# Tuning a minibinder against carbon monoxide dehydrogenase subunit G

The target is carbon monoxide dehydrogenase subunit G from Sulfolobaceae.

Target sequence: MKFEGEVQVPISSQELWEYVTSPEKIASCFPGLKSLNKEGDEYKVVGSTGIGFIKGDYKASVKFVQIDKENKTVTLVAKGNGLNSNVDINALVTVIDNPTRLKYSADVKVSGILASIGARLMDSAVNKILNDLFECIKTKASNR

Starting binder, the first baseline: SEAERQAAIRRLRRVWRNATRNFRKRLAAARADGGLGDGERREKVRNLIEDYRPLARVMRRELRKAAQ

Backbone model:
Amino acid sequence: MKFEGEVQVPISSQELWEYVTSPEKIASCFPGLKSLNKEGDEYKVVGSTGIGFIKGDYKASVKFVQIDKENKTVTLVAKGNGLNSNVDINALVTVIDNPTRLKYSADVKVSGILASIGARLMDSAVNKILNDLFECIKTKASNR
Amino acid sequence: SEAERQAAIRRLRRVWRNATRNFRKRLAAARADGGLGDGERREKVRNLIEDYRPLARVMRRELRKAAQ
Repeated sequence: MKFEGEVQVPISSQELWEYVTSPEKIASCFPGLKSLNKEGDEYKVVGSTGIGFIKGDYKASVKFVQIDKENKTVTLVAKGNGLNSNVDINALVTVIDNPTRLKYSADVKVSGILASIGARLMDSAVNKILNDLFECIKTKASNR
Repeated sequence: SEAERQAAIRRLRRVWRNATRNFRKRLAAARADGGLGDGERREKVRNLIEDYRPLARVMRRELRKAAQ
């Protein structure tokens, strides 16, 4: 499953870049976050969330594969376990100037019960999580 | 094995039961939301039902497969 989009964020591109490369600064924006810990080159996330109508605990790891400061581009992989499912994510995130925008492209592979609910429900759920994340980031920026 | 099959069926039933409870809770909240106009409420209710219907179909199918 592929997800891509672009969203304007009302902060400087340098500030957005710091958020994108520092998950600890936006940890409170992650779905149902319980903890975030950096272990080596990985960020370990524990939380509780829902996808569609299925709710439960999850554990995830996020690893930055490449950070290109000159092009403000990050490549990351994430692996999640929870909700009786496994999720593998490969994502490319780019911060763009004038106006400040976040461009993303993600390939999401799902196994387990979530794979069985079909692409339409997963598409809706992922887009809701993304919208909530971006709105949370905008709120943090406004309260600075 | 039969034990593994029965455990899988129990797990699927639990997931579906919890998802249905969540759906019913959201549906009731949408119907009771005084902050929505009548058209907005109807659309929110419709969208919830349309999202739940595919899940229910999938859960029935997976239960049938697990029972075989």

All structures and binding effects here, however believable, are computed rather than measured.

## Mutant 1: R26F

If the binder carried R26F, would it lose grip on the target?

Result: No, its predicted grip stays about the same. In the binder's first helix, R26 hydrogen-bonds to the backbone of target G52 and lies against target F53, both in a loop. Phenylalanine keeps the F53 contact but cannot make that bond, while binder N47 gains contact with target R120. The bond appears dispensable, and the baseline stands.

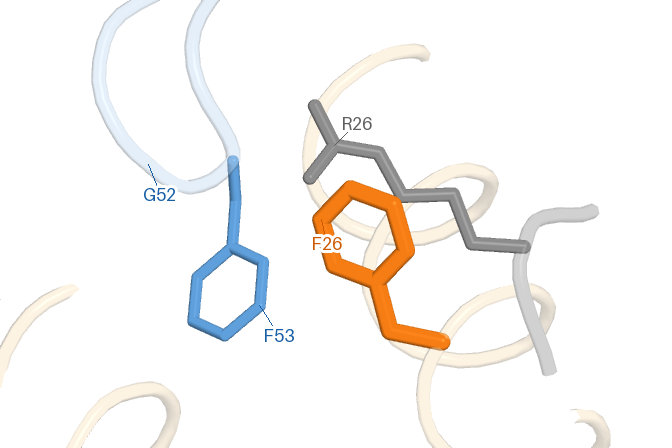
R26F beside target G52 and F53, with the old side chain in gray, the new one in orange and target residues in blue. Each close-up shows one of several predicted models, with close polar atoms joined by dashes; the discussion ignores those that don't recur across predictions.

## Mutant 2: R26Q

Is R26Q an upgrade?

Result: No, it is predicted to be more of a sidegrade. Glutamine also rests on target F53 without bonding to G52, and binder R11 loses contact with target N84. Position 26 seems not to need a positive charge. The swap is not kept.

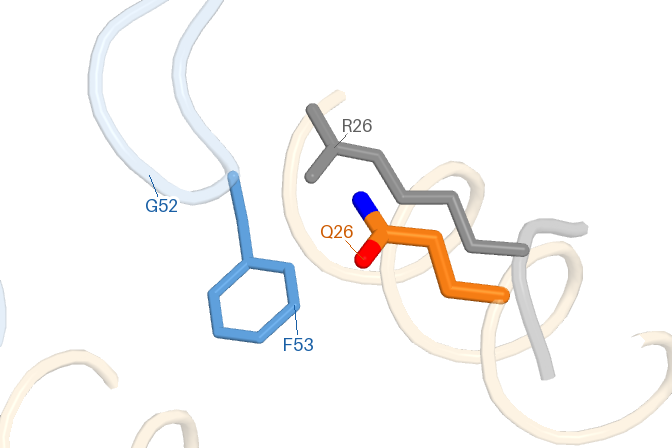
R26Q with target G52 and F53.

## Mutant 3: E50R

Does E50R strengthen binding to the target?

Result: No, computed binding stays about the same. E50, in the binder's second helix, has no lasting contact with the target. Arginine puts a positive charge near target R120, and binder R11 leaves target N84. Any repulsion seems mild, perhaps because long, flexible side chains can avoid each other. E50 stays.

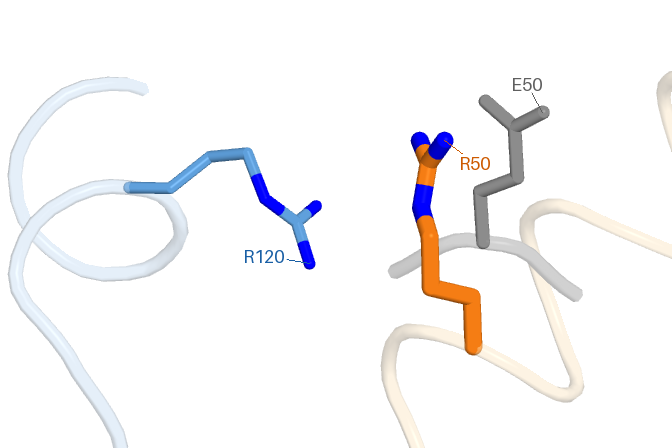
E50R near target R120.

## Mutant 4: A19F

Does A19F make this a weaker binder?

Result: No, predicted binding is essentially unchanged. In the first helix, A19 touches target F53, whereas the much larger phenylalanine reaches I54, L83 and L114 instead. Binder R26 and N47 gain packing on target G52 and R120, but binder R11 and L48 lose target N84 and F53. Gains and losses may cancel, and the baseline holds.

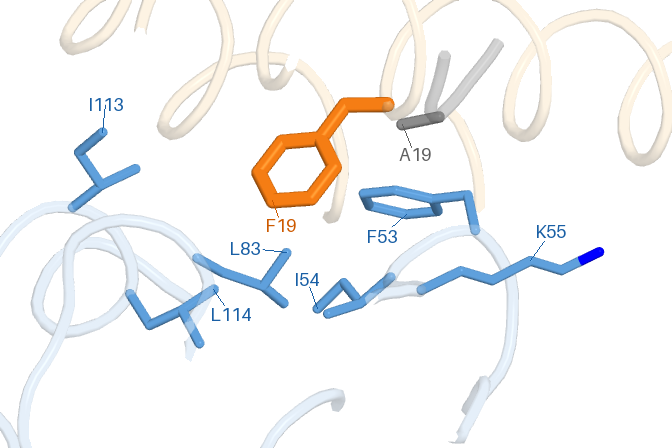
A19F among target F53, I54, L83 and L114.

## Mutant 5: L48M/D51E

Is binding impaired by L48M/D51E?

Result: Yes, it is predicted to be impaired. In the baseline, these second-helix residues both touch target F53, and D51 also meets target L121 and forms a salt bridge with R120. The mutant cannot be placed reliably on the target, so its contacts are unknown. Both swaps are chemically conservative, which suggests that shape matters here, but neither can be blamed alone. Both are dropped.

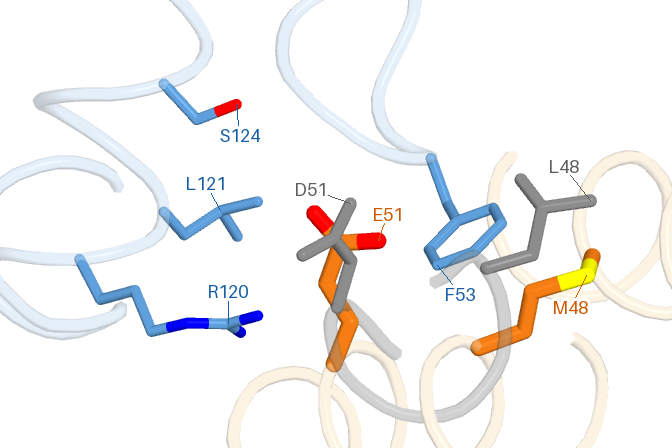
L48M/D51E with target F53, R120 and L121.

## Mutant 6: V15R

What is the call on V15R: keep, cut or indifferent?

Result: Cut; predicted binding worsens. V15 in the binder's first helix sits against target I54. With arginine there, no dependable binding arrangement emerges. A charged group plausibly suits this hydrophobic neighbor poorly, though there is no trustworthy structure to confirm it.

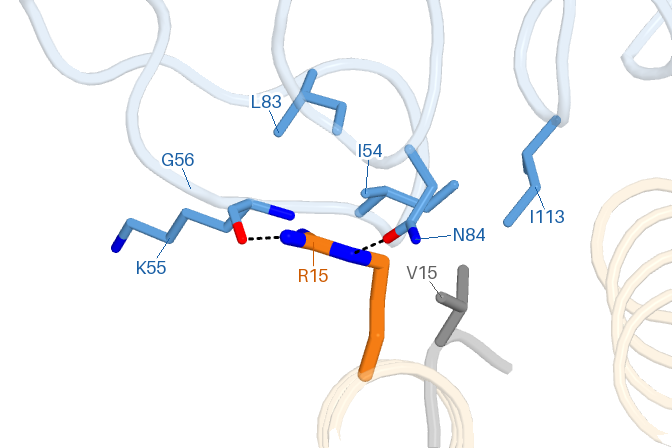
V15R near target I54, L83 and N84.

## Mutant 7: L12Q

Would the L12Q mutant lose grip on the target?

Result: No, its modelled grip is about the same. L12, in the first helix, leans on target I113. The polar glutamine makes no consistent contact, and binder R11 also lets go of target N84. These contacts seem to contribute little, and the baseline is unchanged.

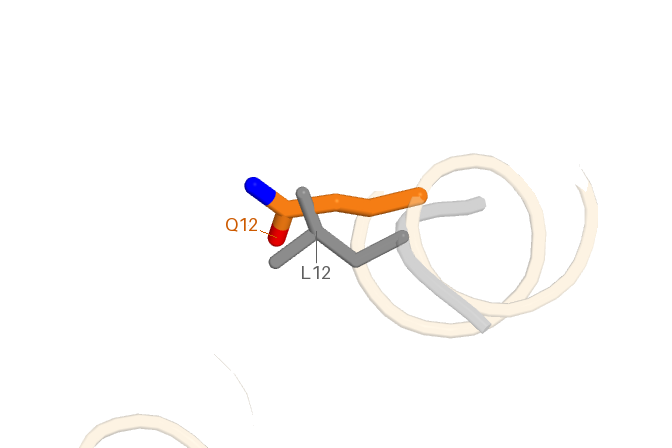
L12Q, with the old binder overlaid on the new pose and no target residue near enough to draw.

## Mutant 8: P54E/L55I

Is P54E/L55I an upgrade?

Result: No, the prediction is a sidegrade. In the binder's second helix, P54 only grazes target L121, while glutamate hydrogen-bonds to the backbone of target G118. Next door, isoleucine keeps leucine's contact with target I54 and trades F53 for I117 and L121. The new contacts bring no clear net benefit, so neither swap is kept.

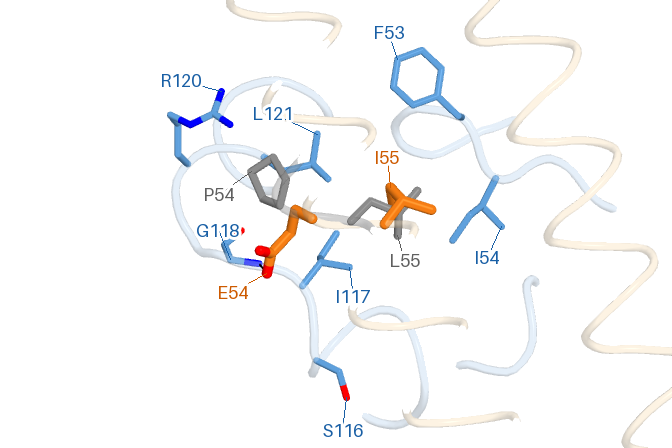
P54E/L55I with target F53, I54, I117, G118 and L121.

## Mutant 9: R26E

Does R26E strengthen binding?

Result: No, predicted binding stays about level. Glutamate keeps the packing on target F53 and exchanges arginine's bond to G52 for a salt bridge with target K55. Even a charge reversal makes little difference, perhaps because water competes for these polar partners. R26 remains in the baseline.

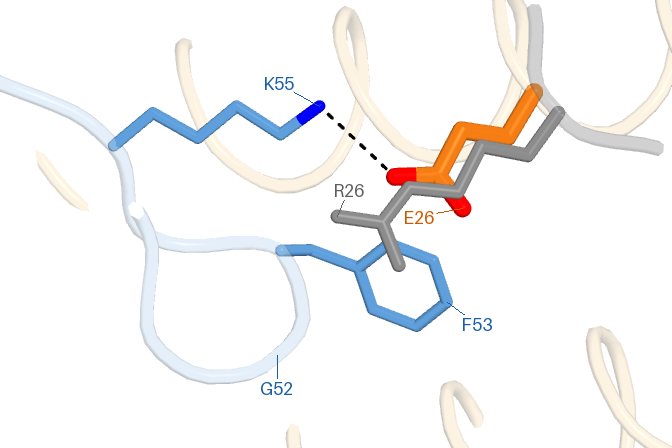
R26E with target G52, F53 and K55.

## Mutant 10: R26K/L55I

Does R26K/L55I make this a weaker binder?

Result: No, computed binding hardly changes. Lysine retains contact with target F53 but lacks the bond to G52. Isoleucine at binder position 55 keeps target F53 and I54 and adds I117 and L121. As in mutant 8, touching more residues does not by itself improve the prediction, and the baseline stands.

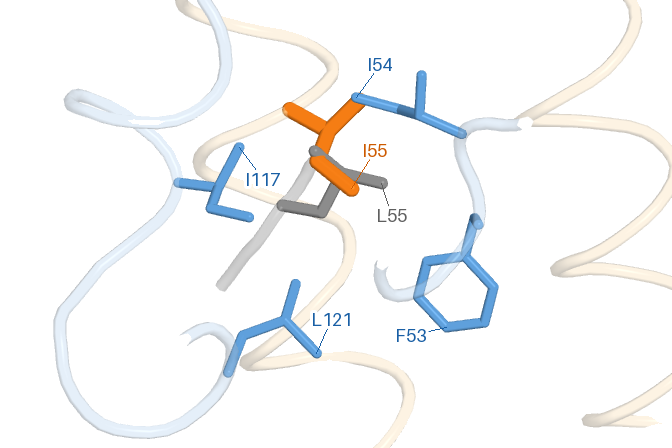
The L55I swap with target F53, I54, I117 and L121.

## Mutant 11: N22D

Is binding impaired by N22D?

Result: No, it is predicted to be preserved. N22, in the first helix, hydrogen-bonds to the backbone of target F53 and packs against F53 and K55. Aspartate lacks the amide donor and keeps only the F53 packing. Binder D51 and L55 lose target F53 and binder R11 loses target N84, while binder N47 gains target R120. The contacts do not explain why these losses cost so little. N22 stays.

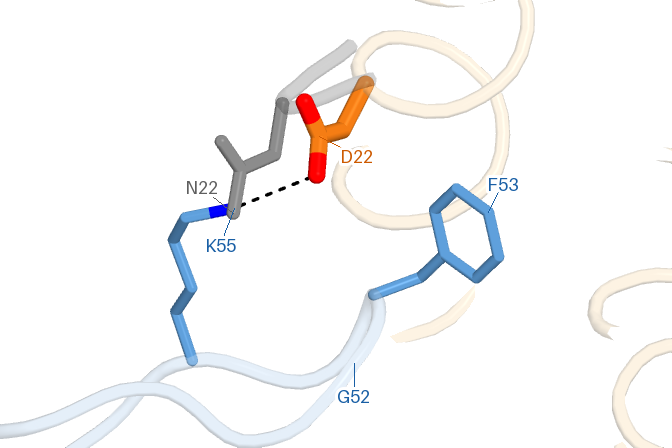
N22D with target G52, F53 and K55.

## Mutant 12: L55Y

What is the call on L55Y: keep, cut or indifferent?

Result: Keep; predicted binding improves, and this becomes the baseline. Tyrosine holds leucine's contacts with target F53 and I54 and extends to I113 and I117 on a target helix. Its broad ring may fill this hydrophobic patch better than leucine or isoleucine does. Elsewhere, binder N47 packs against target R120 and gains a backbone hydrogen bond with it, and binder R26 settles against target G52. Binder R11 and L48 lose target N84 and F53.

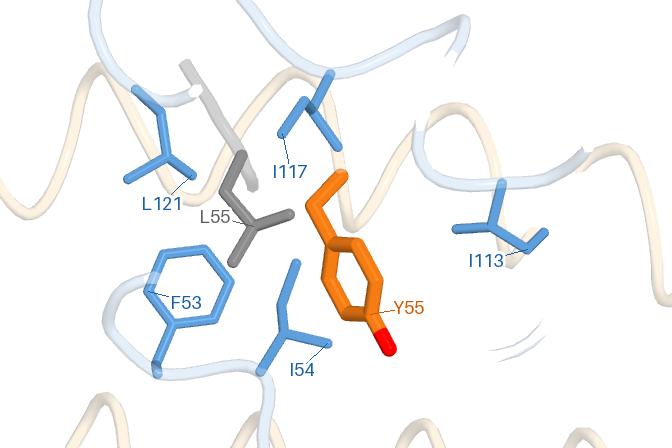
L55Y with target F53, I54, I113 and I117.

## Mutant 13: R26T/N47W/P54L

If the R26T/N47W/P54L mutant were made, would it lose grip on the target?

Result: Yes, its predicted grip loosens sharply. Threonine gives up R26's contacts with target G52 and F53. Tryptophan, in the second helix, still lies against target R120, but the backbone hydrogen bond is gone. Leucine reaches target I117, where proline only brushed S116, while binder Y55 and V58 lose target I117 and I113. The added bulk may disturb how the helix sits, but no swap can be singled out. All are discarded.

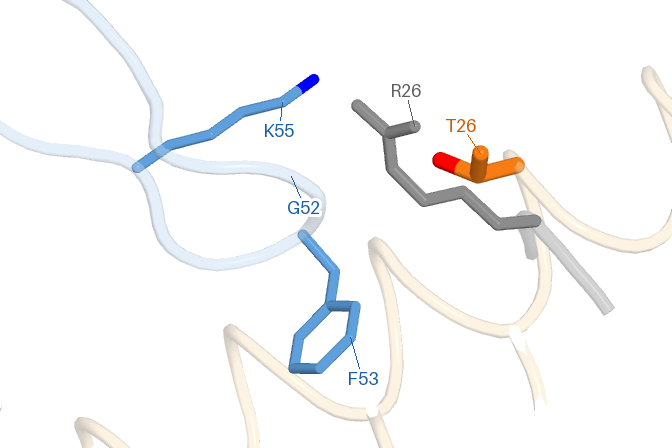
The R26T swap near target G52, F53 and K55.

## Mutant 14: D51E/Y55F

Is D51E/Y55F an upgrade?

Result: No, it is a predicted downgrade. The longer glutamate touches target F53 but loses aspartate's salt bridge to R120 and its packing on L121. Phenylalanine keeps target F53, I54 and I117 but not I113.

The binder also shifts: its V15, V58 and E62 gain target I54, I117 and S116, while its N22 and R26 lose packing on target F53 and G52, and its N47 loses the bond to target R120. D51E appears in weakened mutant 5 too, which makes it a suspect, although it is never tested alone. The baseline keeps D51 and Y55.

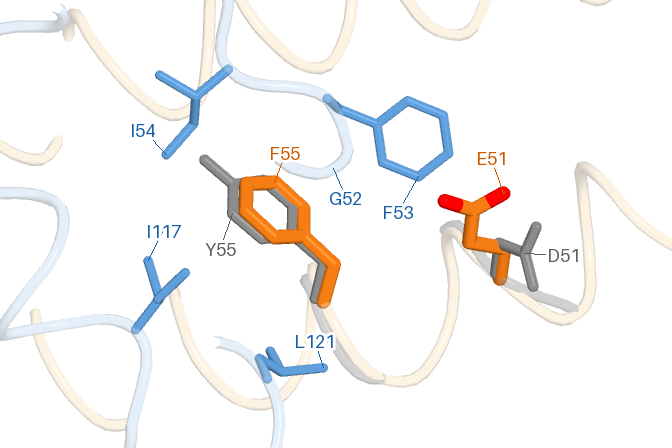
D51E/Y55F with target F53, I54, I117 and L121, the old binder overlaid on the new pose.

## Mutant 15: N22V/E62V

Does N22V/E62V strengthen binding?

Result: No, predicted binding gets much weaker. In the baseline, N22 bonds to the backbone of target F53 and packs against F53 and K55, while E62, late in the second helix, just skims target I113. The mutant has no reliable placement. Since N22D tolerates losing the bond, that loss alone is an unlikely cause; valine's branched shape, a poor fit for helices, may contribute at either site. Neither swap is kept.

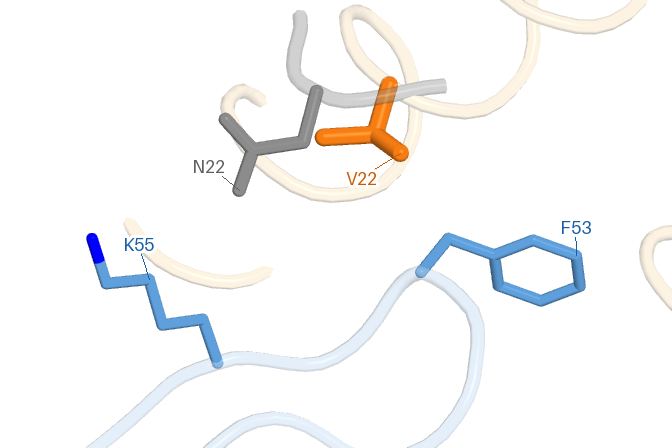
The N22V swap beside target F53 and K55.

## Mutant 16: F23Y/P54R

Does F23Y/P54R make this a weaker binder?

Result: No, a stronger one by prediction, and it becomes the baseline. In the first helix, tyrosine rests on target F53 as phenylalanine did. Arginine lies against target I117, whereas proline scarcely reached S116. Binder L48 and E62 gain target F53 and I113, though binder Y55 loses target I117. Removing proline may help the helix, but mutants 8 and 13 remove it without a gain, and credit here belongs to the pair.

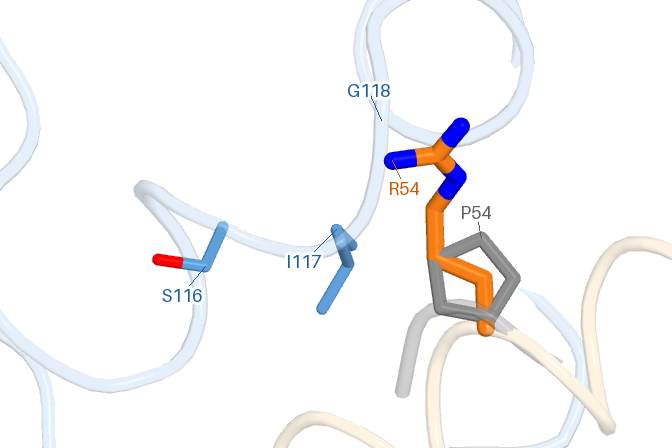
The P54R swap with target S116, I117 and G118.

## Mutant 17: L12E/Y23D

Is binding impaired by L12E/Y23D?

Result: Yes, it is predicted to be severely impaired. Baseline L12 is only marginally in contact with target N84 and I113, while Y23 packs against target F53. With acids at both positions, the binder finds no convincing position on the target. The earlier tolerance of L12Q points toward the lost ring at 23, but a charge at 12 could also hurt. Both swaps are dropped.

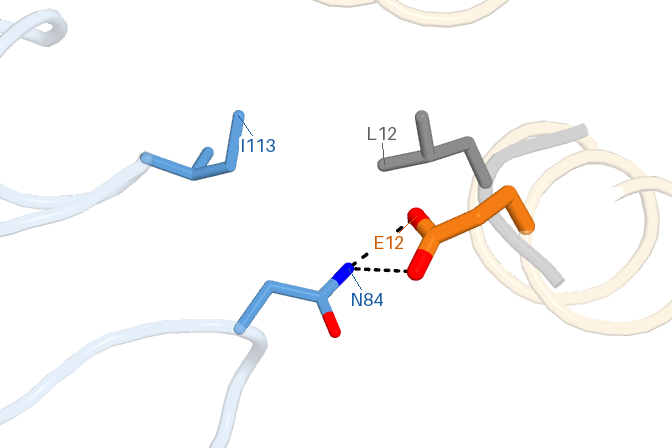
The L12E swap near target N84 and I113.

## Mutant 18: V15M

What is the call on V15M: keep, cut or indifferent?

Result: Keep; computed binding improves, giving a new baseline. By now, V15 has no persistent target contact. The longer methionine reaches L83 and N84 in a target loop. Binder R54 also gains a hydrogen bond to the backbone of target S116, while binder R26 comes near the like-charged target K55. Set beside V15R, this suggests that the site rewards reach when the side chain is nonpolar.

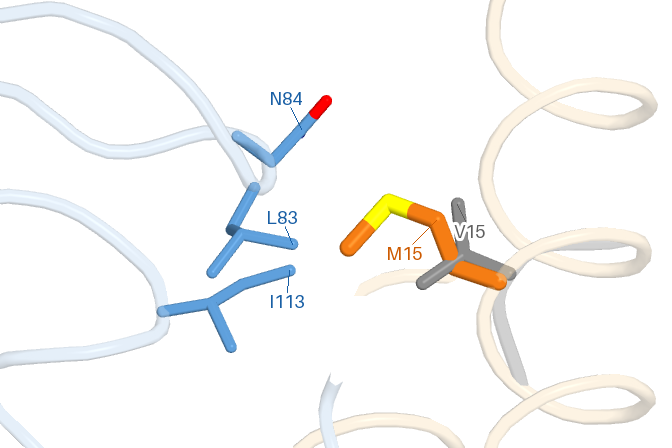
V15M with target L83, N84 and I113.

## Mutant 19: E4A/R26D/N47L

Would the E4A/R26D/N47L mutant lose grip on the target?

Result: No, its predicted grip tightens, and all three swaps are carried forward. Position 4, early in the first helix, makes no sustained contact as either residue. Aspartate loses R26's bond to target G52 and only brushes G52 and F53, but it removes the positive charge near target K55. Leucine lies against target R120 as asparagine did, and may suit that arginine's hydrocarbon stem. Either effect could help, but neither is isolated.

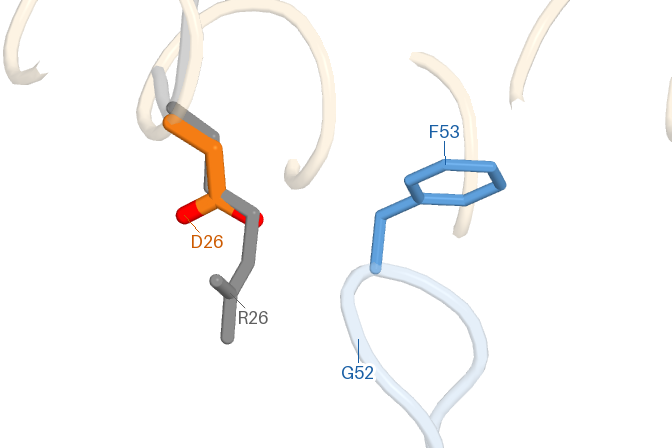
The R26D swap beside target G52 and F53.

## What this target wants

The best design is mutant 19, which carries E4A/V15M/F23Y/R26D/N47L/P54R/L55Y. Its predicted binding is far better than that of the starting binder, and its interface is modelled with confidence.

Best binder sequence: SEAARQAAIRRLRRMWRNATRNYRKDLAAARADGGLGDGERREKVRLLIEDYRRYARVMRRELRKAAQ

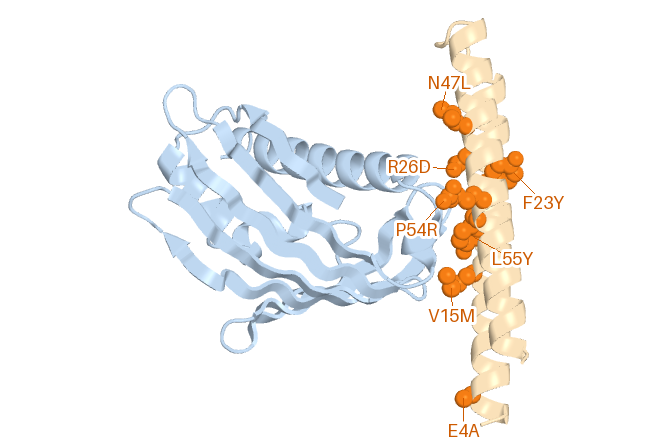
The whole final complex, with the target in pale blue, the binder in pale orange and side chains that differ from the start as orange spheres.

The predictions favor a binder that surrounds target F53 with aromatic and aliphatic side chains: Y23, L48, Y52 and Y55. Binder N22 adds a hydrogen bond to the F53 backbone, though aspartate is tolerated there. The clearest single gains are tyrosine at 55, against target F53 and I54, and a long nonpolar methionine at 15, against target L83 and N84.

Around target R120, the favored arrangement is a short acid at binder position 51, joined in salt bridging by E50, with L47 packed alongside. Nearby, binder R54 and R61 hydrogen-bond to target S116, R54 covers target I117 and G118, binder V58 meets target S116, and binder M59 and E62 lie on target I113. Several of these binder residues are never varied, so their roles rest on the modelled structure alone. Position 26 accepts many kinds of side chain.

The predictions argue against arginine at binder position 15. Less certainly, because these swaps come in groups, they disfavor lengthening D51, acids at 12 and 23, valines at 22 and 62, and the R26T/N47W/P54L combination.